The starting design is a nanobody directed at ubiquitinyl hydrolase 1 from Strongyloidea.

Target: MVVWFDGRLPVERIRFENLSAVIVNVPTCNYIPLWKGRHWYTILRQETGRFFNLDSKLNQPEEITDIVQYCRNLLSRTQDANQLFLVGKGDPSSFLHPE

Starting design: QVQLQESGGGLVQAGGSLRLSCAASGRTDGILVVAWFRQTPGKEREFVAAIQWSGDITLYADSVKGRLTISRGNAKNTVSLQMNVLKPDDTAVYYCAAIAAYEYTASLYWGQGTQVTVSS

The two are predicted to dock like this:
Amino acid sequence: MVVWFDGRLPVERIRFENLSAVIVNVPTCNYIPLWKGRHWYTILRQETGRFFNLDSKLNQPEEITDIVQYCRNLLSRTQDANQLFLVGKGDPSSFLHPE
Amino acid sequence: QVQLQESGGGLVQAGGSLRLSCAASGRTDGILVVAWFRQTPGKEREFVAAIQWSGDITLYADSVKGRLTISRGNAKNTVSLQMNVLKPDDTAVYYCAAIAAYEYTASLYWGQGTQVTVSS
Repeated sequence: MVVWFDGRLPVERIRFENLSAVIVNVPTCNYIPLWKGRHWYTILRQETGRFFNLDSKLNQPEEITDIVQYCRNLLSRTQDANQLFLVGKGDPSSFLHPE
Repeated sequence: QVQLQESGGGLVQAGGSLRLSCAASGRTDGILVVAWFRQTPGKEREFVAAIQWSGDITLYADSVKGRLTISRGNAKNTVSLQMNVLKPDDTAVYYCAAIAAYEYTASLYWGQGTQVTVSS
């Protein structure tokens, strides 16, 4: 299951332990402010619970040791309109902590 | 949308090799990552390996590192999993999965799985 995360919610609402991946959408690094390109990349969760960034712009997988802070930083840049999509098993309601 | 078809599973003796293949069709231009998972009865699907579609960056589970190799296949839009020095613990249904994104949405696609059985 894949579900869009409402970035107005605190990232702490995400149950990262129930995810298989996080799909990220960010602006393409561009030379023109009016360029509308978007860049998608995937962070995979290994069976050990460790998260690895598989962005095509990297030379190799990069471990993300604090996934909560990483996602918080992404969403704090509101002018970039960064998007997170949560990937996991079962019902999407299980990807978030109850309020 | 993306359709995935696995092939190459079967029965092999311990220490043997198999090569699994995953063929992707449909809107393959949006694929970001293809991964292999495996599942034994009564357990959750376990990550095995992943390859980043456009840059050939790979990631492996610790339990398979050095024995299994994920790569782009010989045919267009295929991914291979070369499995060497197989152990009985590698017995599972192996699933191909793809993460793809288009415009403002992303999706996860699964193949139907291929059985790998490693006899002692």

Numbering runs sequentially along each chain, without an antibody scheme. All structures and binding outcomes here are computed predictions, not measurements.

The binder lies across the target's strands. In CDR1, L32 and V33 rest on target W40 and T42. In CDR2, Q52 meets target S56, I57 follows the target loop from L58 to P61, and L59 covers target L44 and F52. CDR3 reaches target I23, W40 and F85, while the framework contacts target Q46 and K89. This design is the first baseline.

## Design 1

Problem: Would L32I, Y104L and L108F together mature affinity?

Solution: No, predicted affinity erodes sharply. Binder L32 leans on target W40, while Y104 and L108 in CDR3 only graze the target. The variant cannot be placed reliably, and no single substitution can be blamed.

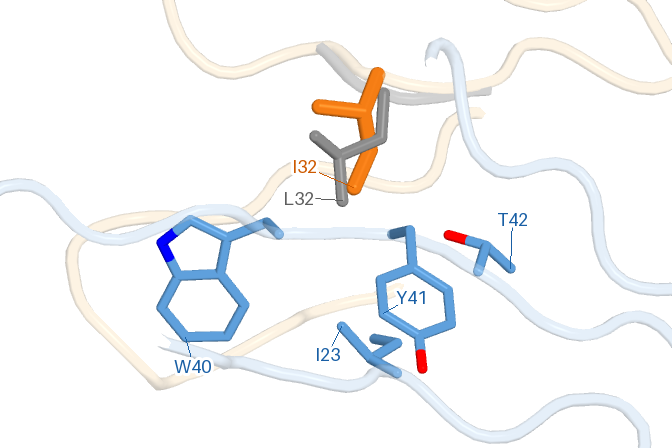
L32I overlaid on the baseline pose near target W40 and Y41, with the old side chain gray, the new one orange and target residues blue. Only one of the repeated predictions is pictured each time, with dashes for its possible hydrogen bonds; the discussion ignores those that don't recur across predictions.

## Design 2

Problem: What happens to binding with Y104D and T105G?

Solution: Predicted binding decreases. Both binder residues only brush target W40 and F85, yet the variant's pose is uncertain. Added charge or a floppier CDR3 might be responsible.

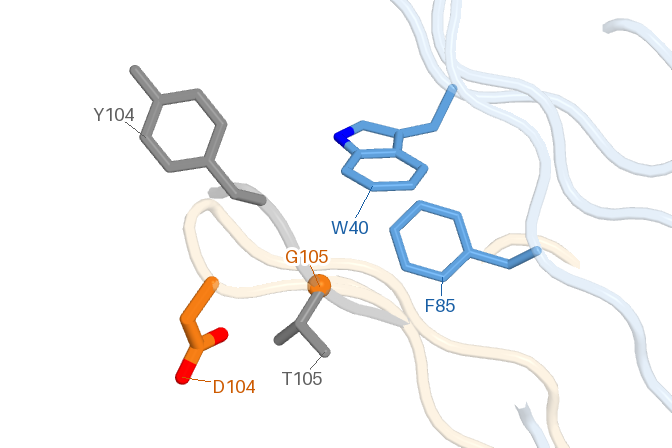
Y104D and T105G beside target W40 and F85.

## Design 3

Problem: True or false: L59I makes the binder weaker.

Solution: True, it is predicted to be much weaker. Binder L59 covers target L44 and F52, and with isoleucine no dependable pose emerges. Both side chains are equally large, so branching nearer the backbone probably spoils the fit.

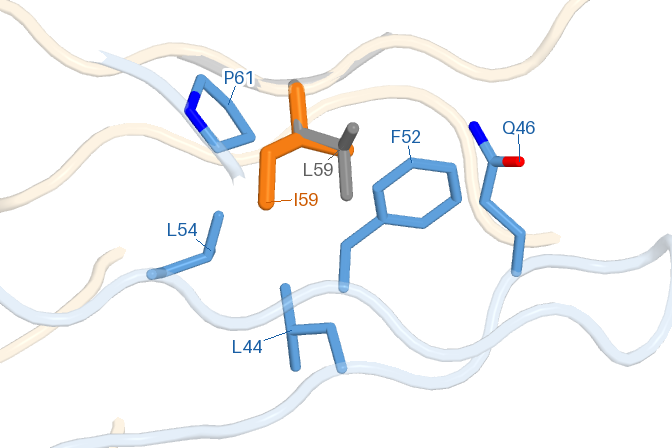
L59I overlaid on the baseline pose near target L44 and F52.

## Design 4

Problem: Say we engineer in I99F. Gain, loss or no real change?

Solution: A large predicted gain. In CDR3, I99 rests against target I23, whereas phenylalanine also reaches target A21, T42, L44 and V87. The longer side chain seems to cover this mostly hydrophobic surface better. Binder L108 settles against target V87, though binder A106 leaves target W40. I99F joins the baseline.

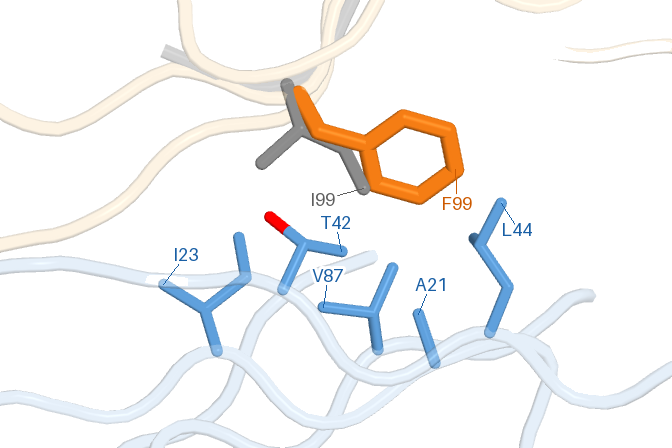
I99F among target A21, I23, T42, L44 and V87.

## Design 5

Problem: Which direction does affinity move with I57V?

Solution: Downward, in the prediction. Binder I57 spans target L58 through P61, but the shorter valine keeps only Q60 and P61. A new hydrogen bond from binder Q52 to the backbone of target D55 apparently cannot compensate.

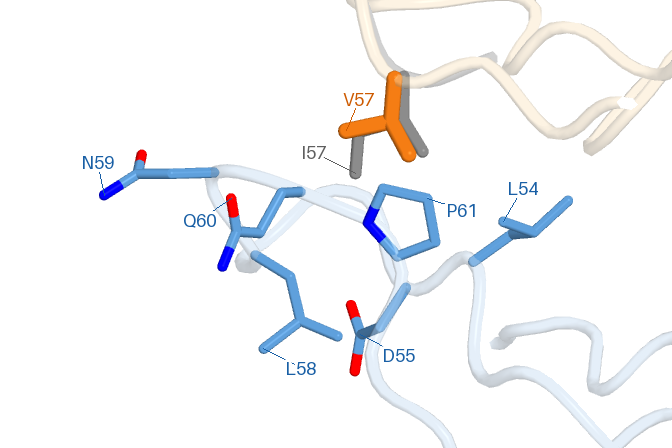
I57V along target L58, N59, Q60 and P61.

## Design 6

Problem: L32I with L108Y: good idea or bad idea for binding?

Solution: Bad idea; predicted binding drops steeply. Binder L32 lies against target W40 and Y41, and binder L108 against target V87. The variant finds no convincing placement. As in design 1, isoleucine at 32 accompanies an aromatic at 108, so either could be the cause.

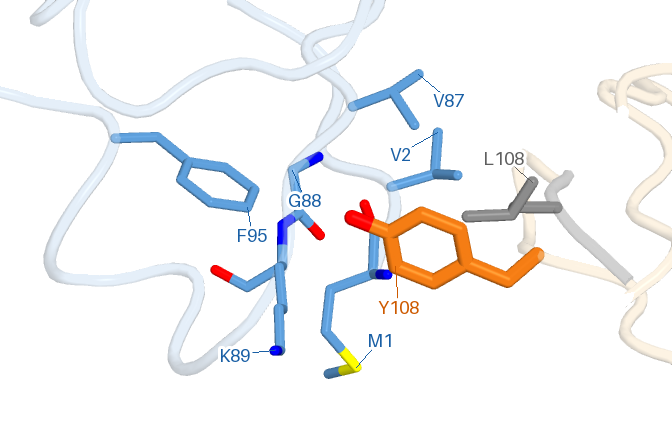
L108Y overlaid on the baseline pose near target V2 and V87.

## Design 7

Problem: Would A106I count as an affinity-maturing substitution?

Solution: No, computed affinity erodes severely. Binder A106 nestles against target I23 and F85, and with isoleucine the pose becomes unreliable. The extra bulk may hinder CDR3 from seating.

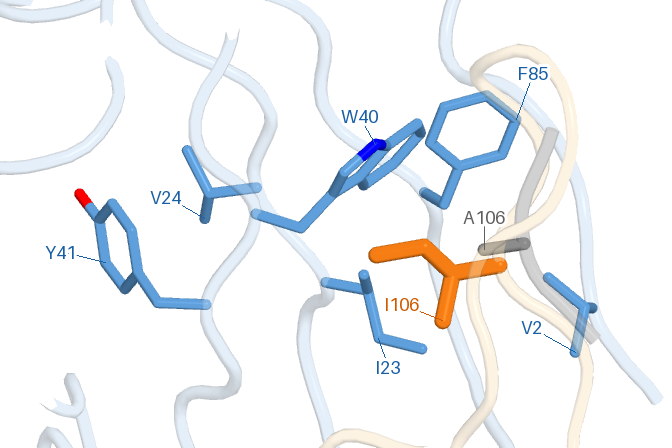
A106I overlaid on the baseline pose near target I23, W40 and F85.

## Design 8

Problem: If we introduce Q52M, what happens to binding?

Solution: Binding is expected to decrease. Binder Q52 touches target S56, and methionine keeps that contact while adding target L54. The contacts do not explain the loss, though a polar side chain may suit this loop better.

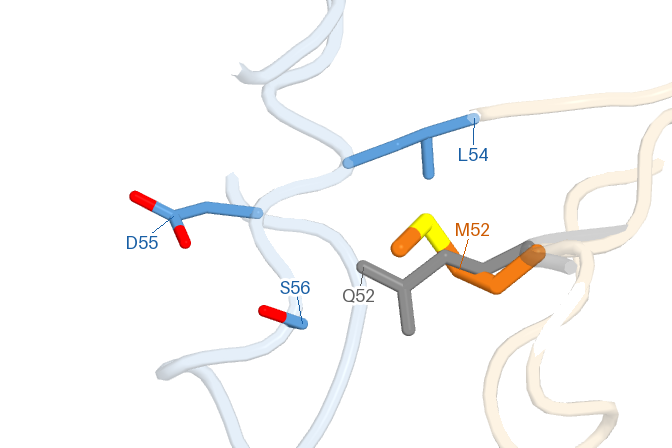
Q52M beside target L54, D55 and S56.

## Design 9

Problem: True or false: Q52N, D56N and T105E together weaken binding.

Solution: False, the modelled binder becomes stronger. Binder D56 has no steady partner, whereas N56 hydrogen-bonds to the backbone of target S56 and L58. Unlike aspartate, asparagine can donate hydrogen bonds, which plausibly helps, although it is not tested alone. Binder N52 loosens the contact with target S56, and E105, like the threonine, only skims target W40 and F85. All three enter the baseline.

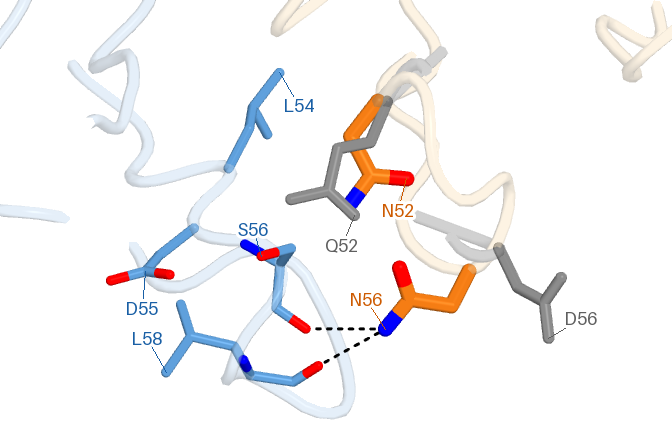
Q52N and D56N beside target L54, D55, S56 and L58.

## Design 10

Problem: Say we combine A50S, L59F and F99I. Gain, loss or no real change?

Solution: A large predicted loss, with no trustworthy pose. Binder A50 sits near target L44 and L54, and binder L59 meets target F52, L54 and P61. Undoing design 4 at position 99 probably hurts, but the other substitutions may contribute.

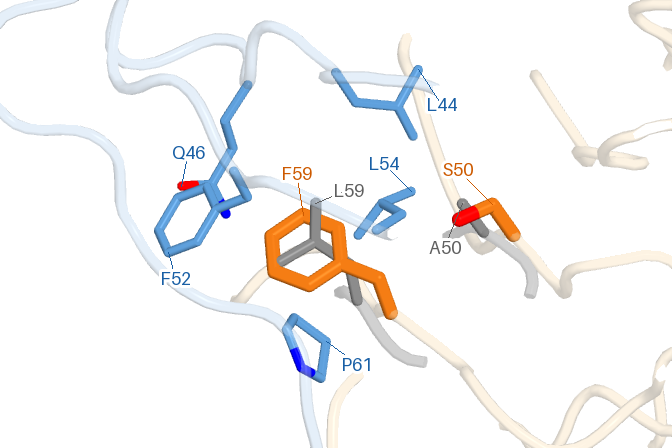
A50S and L59F near target L44, F52, L54 and P61.

## Design 11

Problem: Which way does affinity move with F99M?

Solution: Nowhere much; predicted affinity stays put. Methionine keeps target A21 and I23 but gives up T42, L44 and V87. Binder L59 picks up target L44, and binder D62 hydrogen-bonds to target Q46, perhaps compensating. An aromatic ring thus seems dispensable, though the baseline keeps F99.

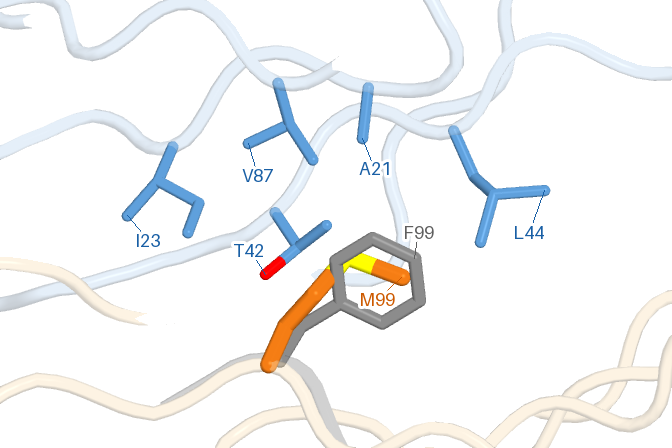
F99M among target A21, I23, T42, L44 and V87.

## Design 12

Problem: Are T58D, A101G and A106I a good idea for binding?

Solution: Bad idea; modelled binding falls sharply. Binder position 58 stays marginal to target P61, while G101 largely loses alanine's contact with target W40. Binder I106 adds target V2 and W40, but binder L108 leaves target V87 and binder L59 shifts. Design 7 makes A106I a suspect despite its wider reach.

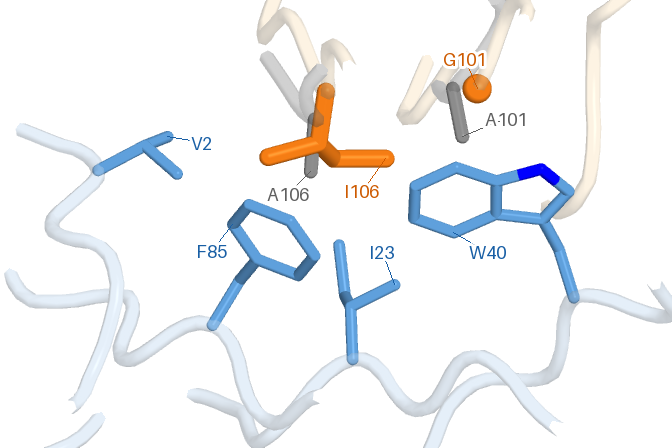
A101G and A106I near target V2, I23, W40 and F85.

## Design 13

Problem: Would L32Y mature affinity?

Solution: No, it greatly erodes predicted affinity. Tyrosine keeps leucine's contact with target W40, adds Y41 and hydrogen-bonds to T42. However, binder V33 loses target T42 and L54, and binder N56 loses its bond to target L58. The larger ring seems to make its contacts at the expense of others.

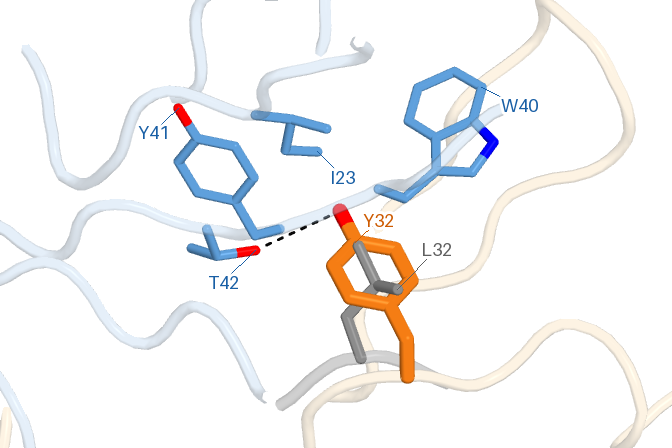
L32Y beside target W40, Y41 and T42.

## Design 14

Problem: What happens to binding with L32V, V33A and N52I?

Solution: Predicted binding decreases steeply, and the pose is unresolved. Binder L32 and V33 cover target W40, T42 and L54, so shrinking both may leave a gap. Binder N52, which only skirts target L54 to S56, also turns hydrophobic, so the cause is uncertain.

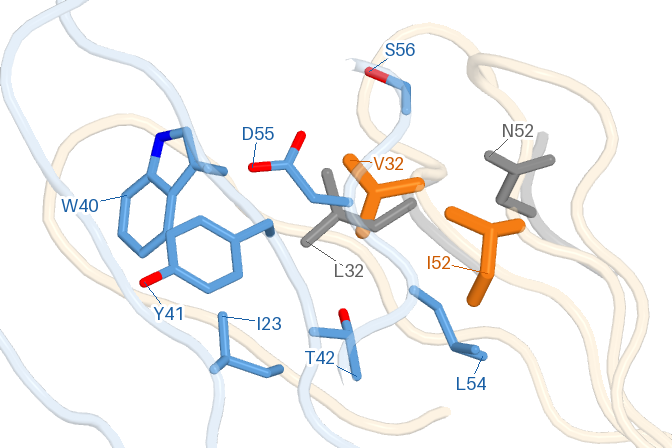
L32V and N52I overlaid on the baseline pose near target W40 and L54 to S56.

## Design 15

Problem: True or false: T58V with Y104P makes a weaker binder.

Solution: False, it is predicted to be stronger. As before, binder position 58 only grazes target P61, and 104 target W40 and F85. The gains lie elsewhere: binder E103 hydrogen-bonds to target N25 and rests against R38, and binder D62 bonds to target Q46. Proline may shape CDR3 favorably, but its effect cannot be separated from valine's. The baseline takes both.

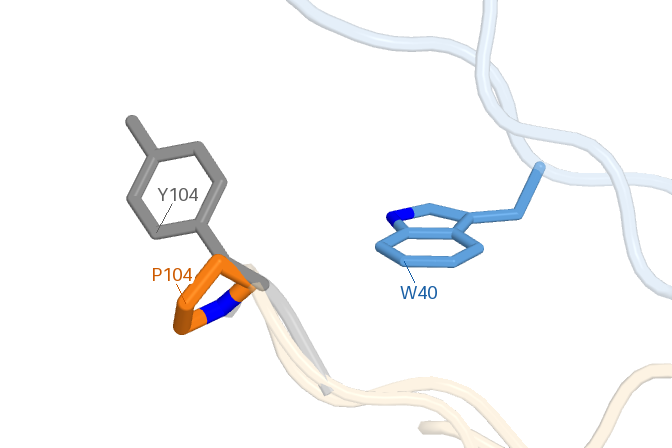
Y104P beside target W40.

## Design 16

Problem: Say we engineer in A50Q. Gain, loss or no real change?

Solution: A heavy predicted loss. Binder A50 lies just within reach of target L44 and L54, and the variant has no credible pose. A long polar side chain probably fits poorly beside these leucines.

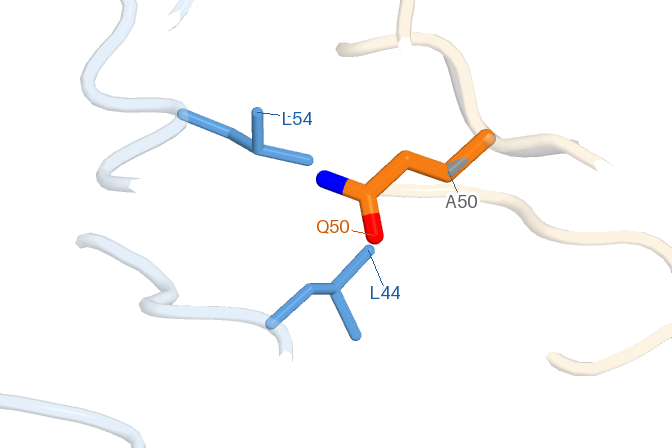
A50Q overlaid on the baseline pose near target L44 and L54.

## Design 17

Problem: Where does affinity move with S54Y, F99Y and A106L?

Solution: Far downward, by prediction. Binder position 54 stays peripheral to target S56. Binder Y99 keeps target A21 and L44 but loses I23, T42 and V87, while L106 adds target W40. Binder D62 loses its bonds to target Q46 and E47. A hydroxyl on the hydrophobic patch or crowding at 106 could each be responsible.

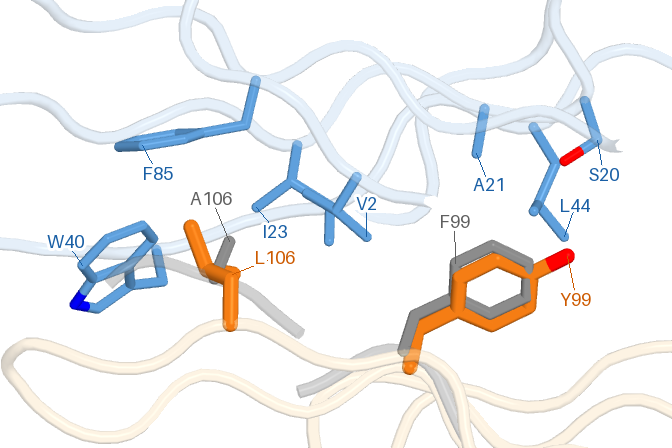
F99Y and A106L near target A21, I23, W40, L44 and F85.

## What the target wants

Design 15 is the best overall and is predicted to bind far better than the start, with a confidently modelled interface. It carries Q52N, D56N, T58V, I99F, Y104P and T105E.

Final design: QVQLQESGGGLVQAGGSLRLSCAASGRTDGILVVAWFRQTPGKEREFVAAINWSGNIVLYADSVKGRLTISRGNAKNTVSLQMNVLKPDDTAVYYCAAFAAYEPEASLYWGQGTQVTVSS

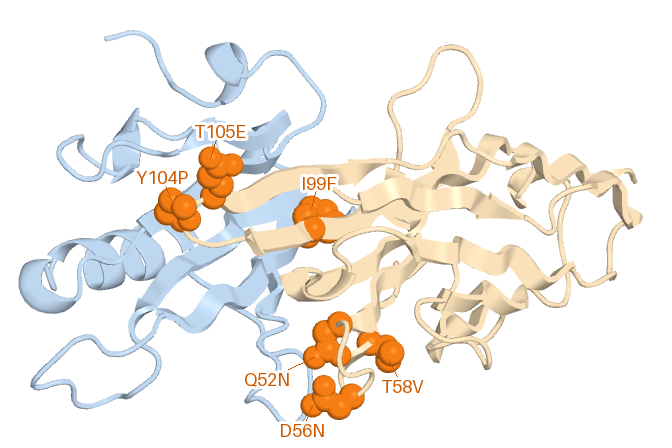
The final complex, with the target pale blue, the binder pale orange and side chains that differ from the start as orange spheres.

The predictions favor a long nonpolar side chain at binder position 99, phenylalanine or methionine, over target A21 and I23. They favor keeping binder L32 against target W40, I57 along the target's L58 to P61 loop, and L59 against target F52. Binder positions 50 and 106 do best as alanine.

Around this core, the favored design has binder N56 bonding to the target loop's backbone, D62 to target Q46 and E103 to target N25. N56 and P104 arrive only in combinations, so their individual value is uncertain.

The predictions argue against bulk at binder positions 32, 50 and 106, methionine at 52, valine at 57 and isoleucine at 59. Extra contacts from one side chain are a poor guide when its neighbors lose theirs.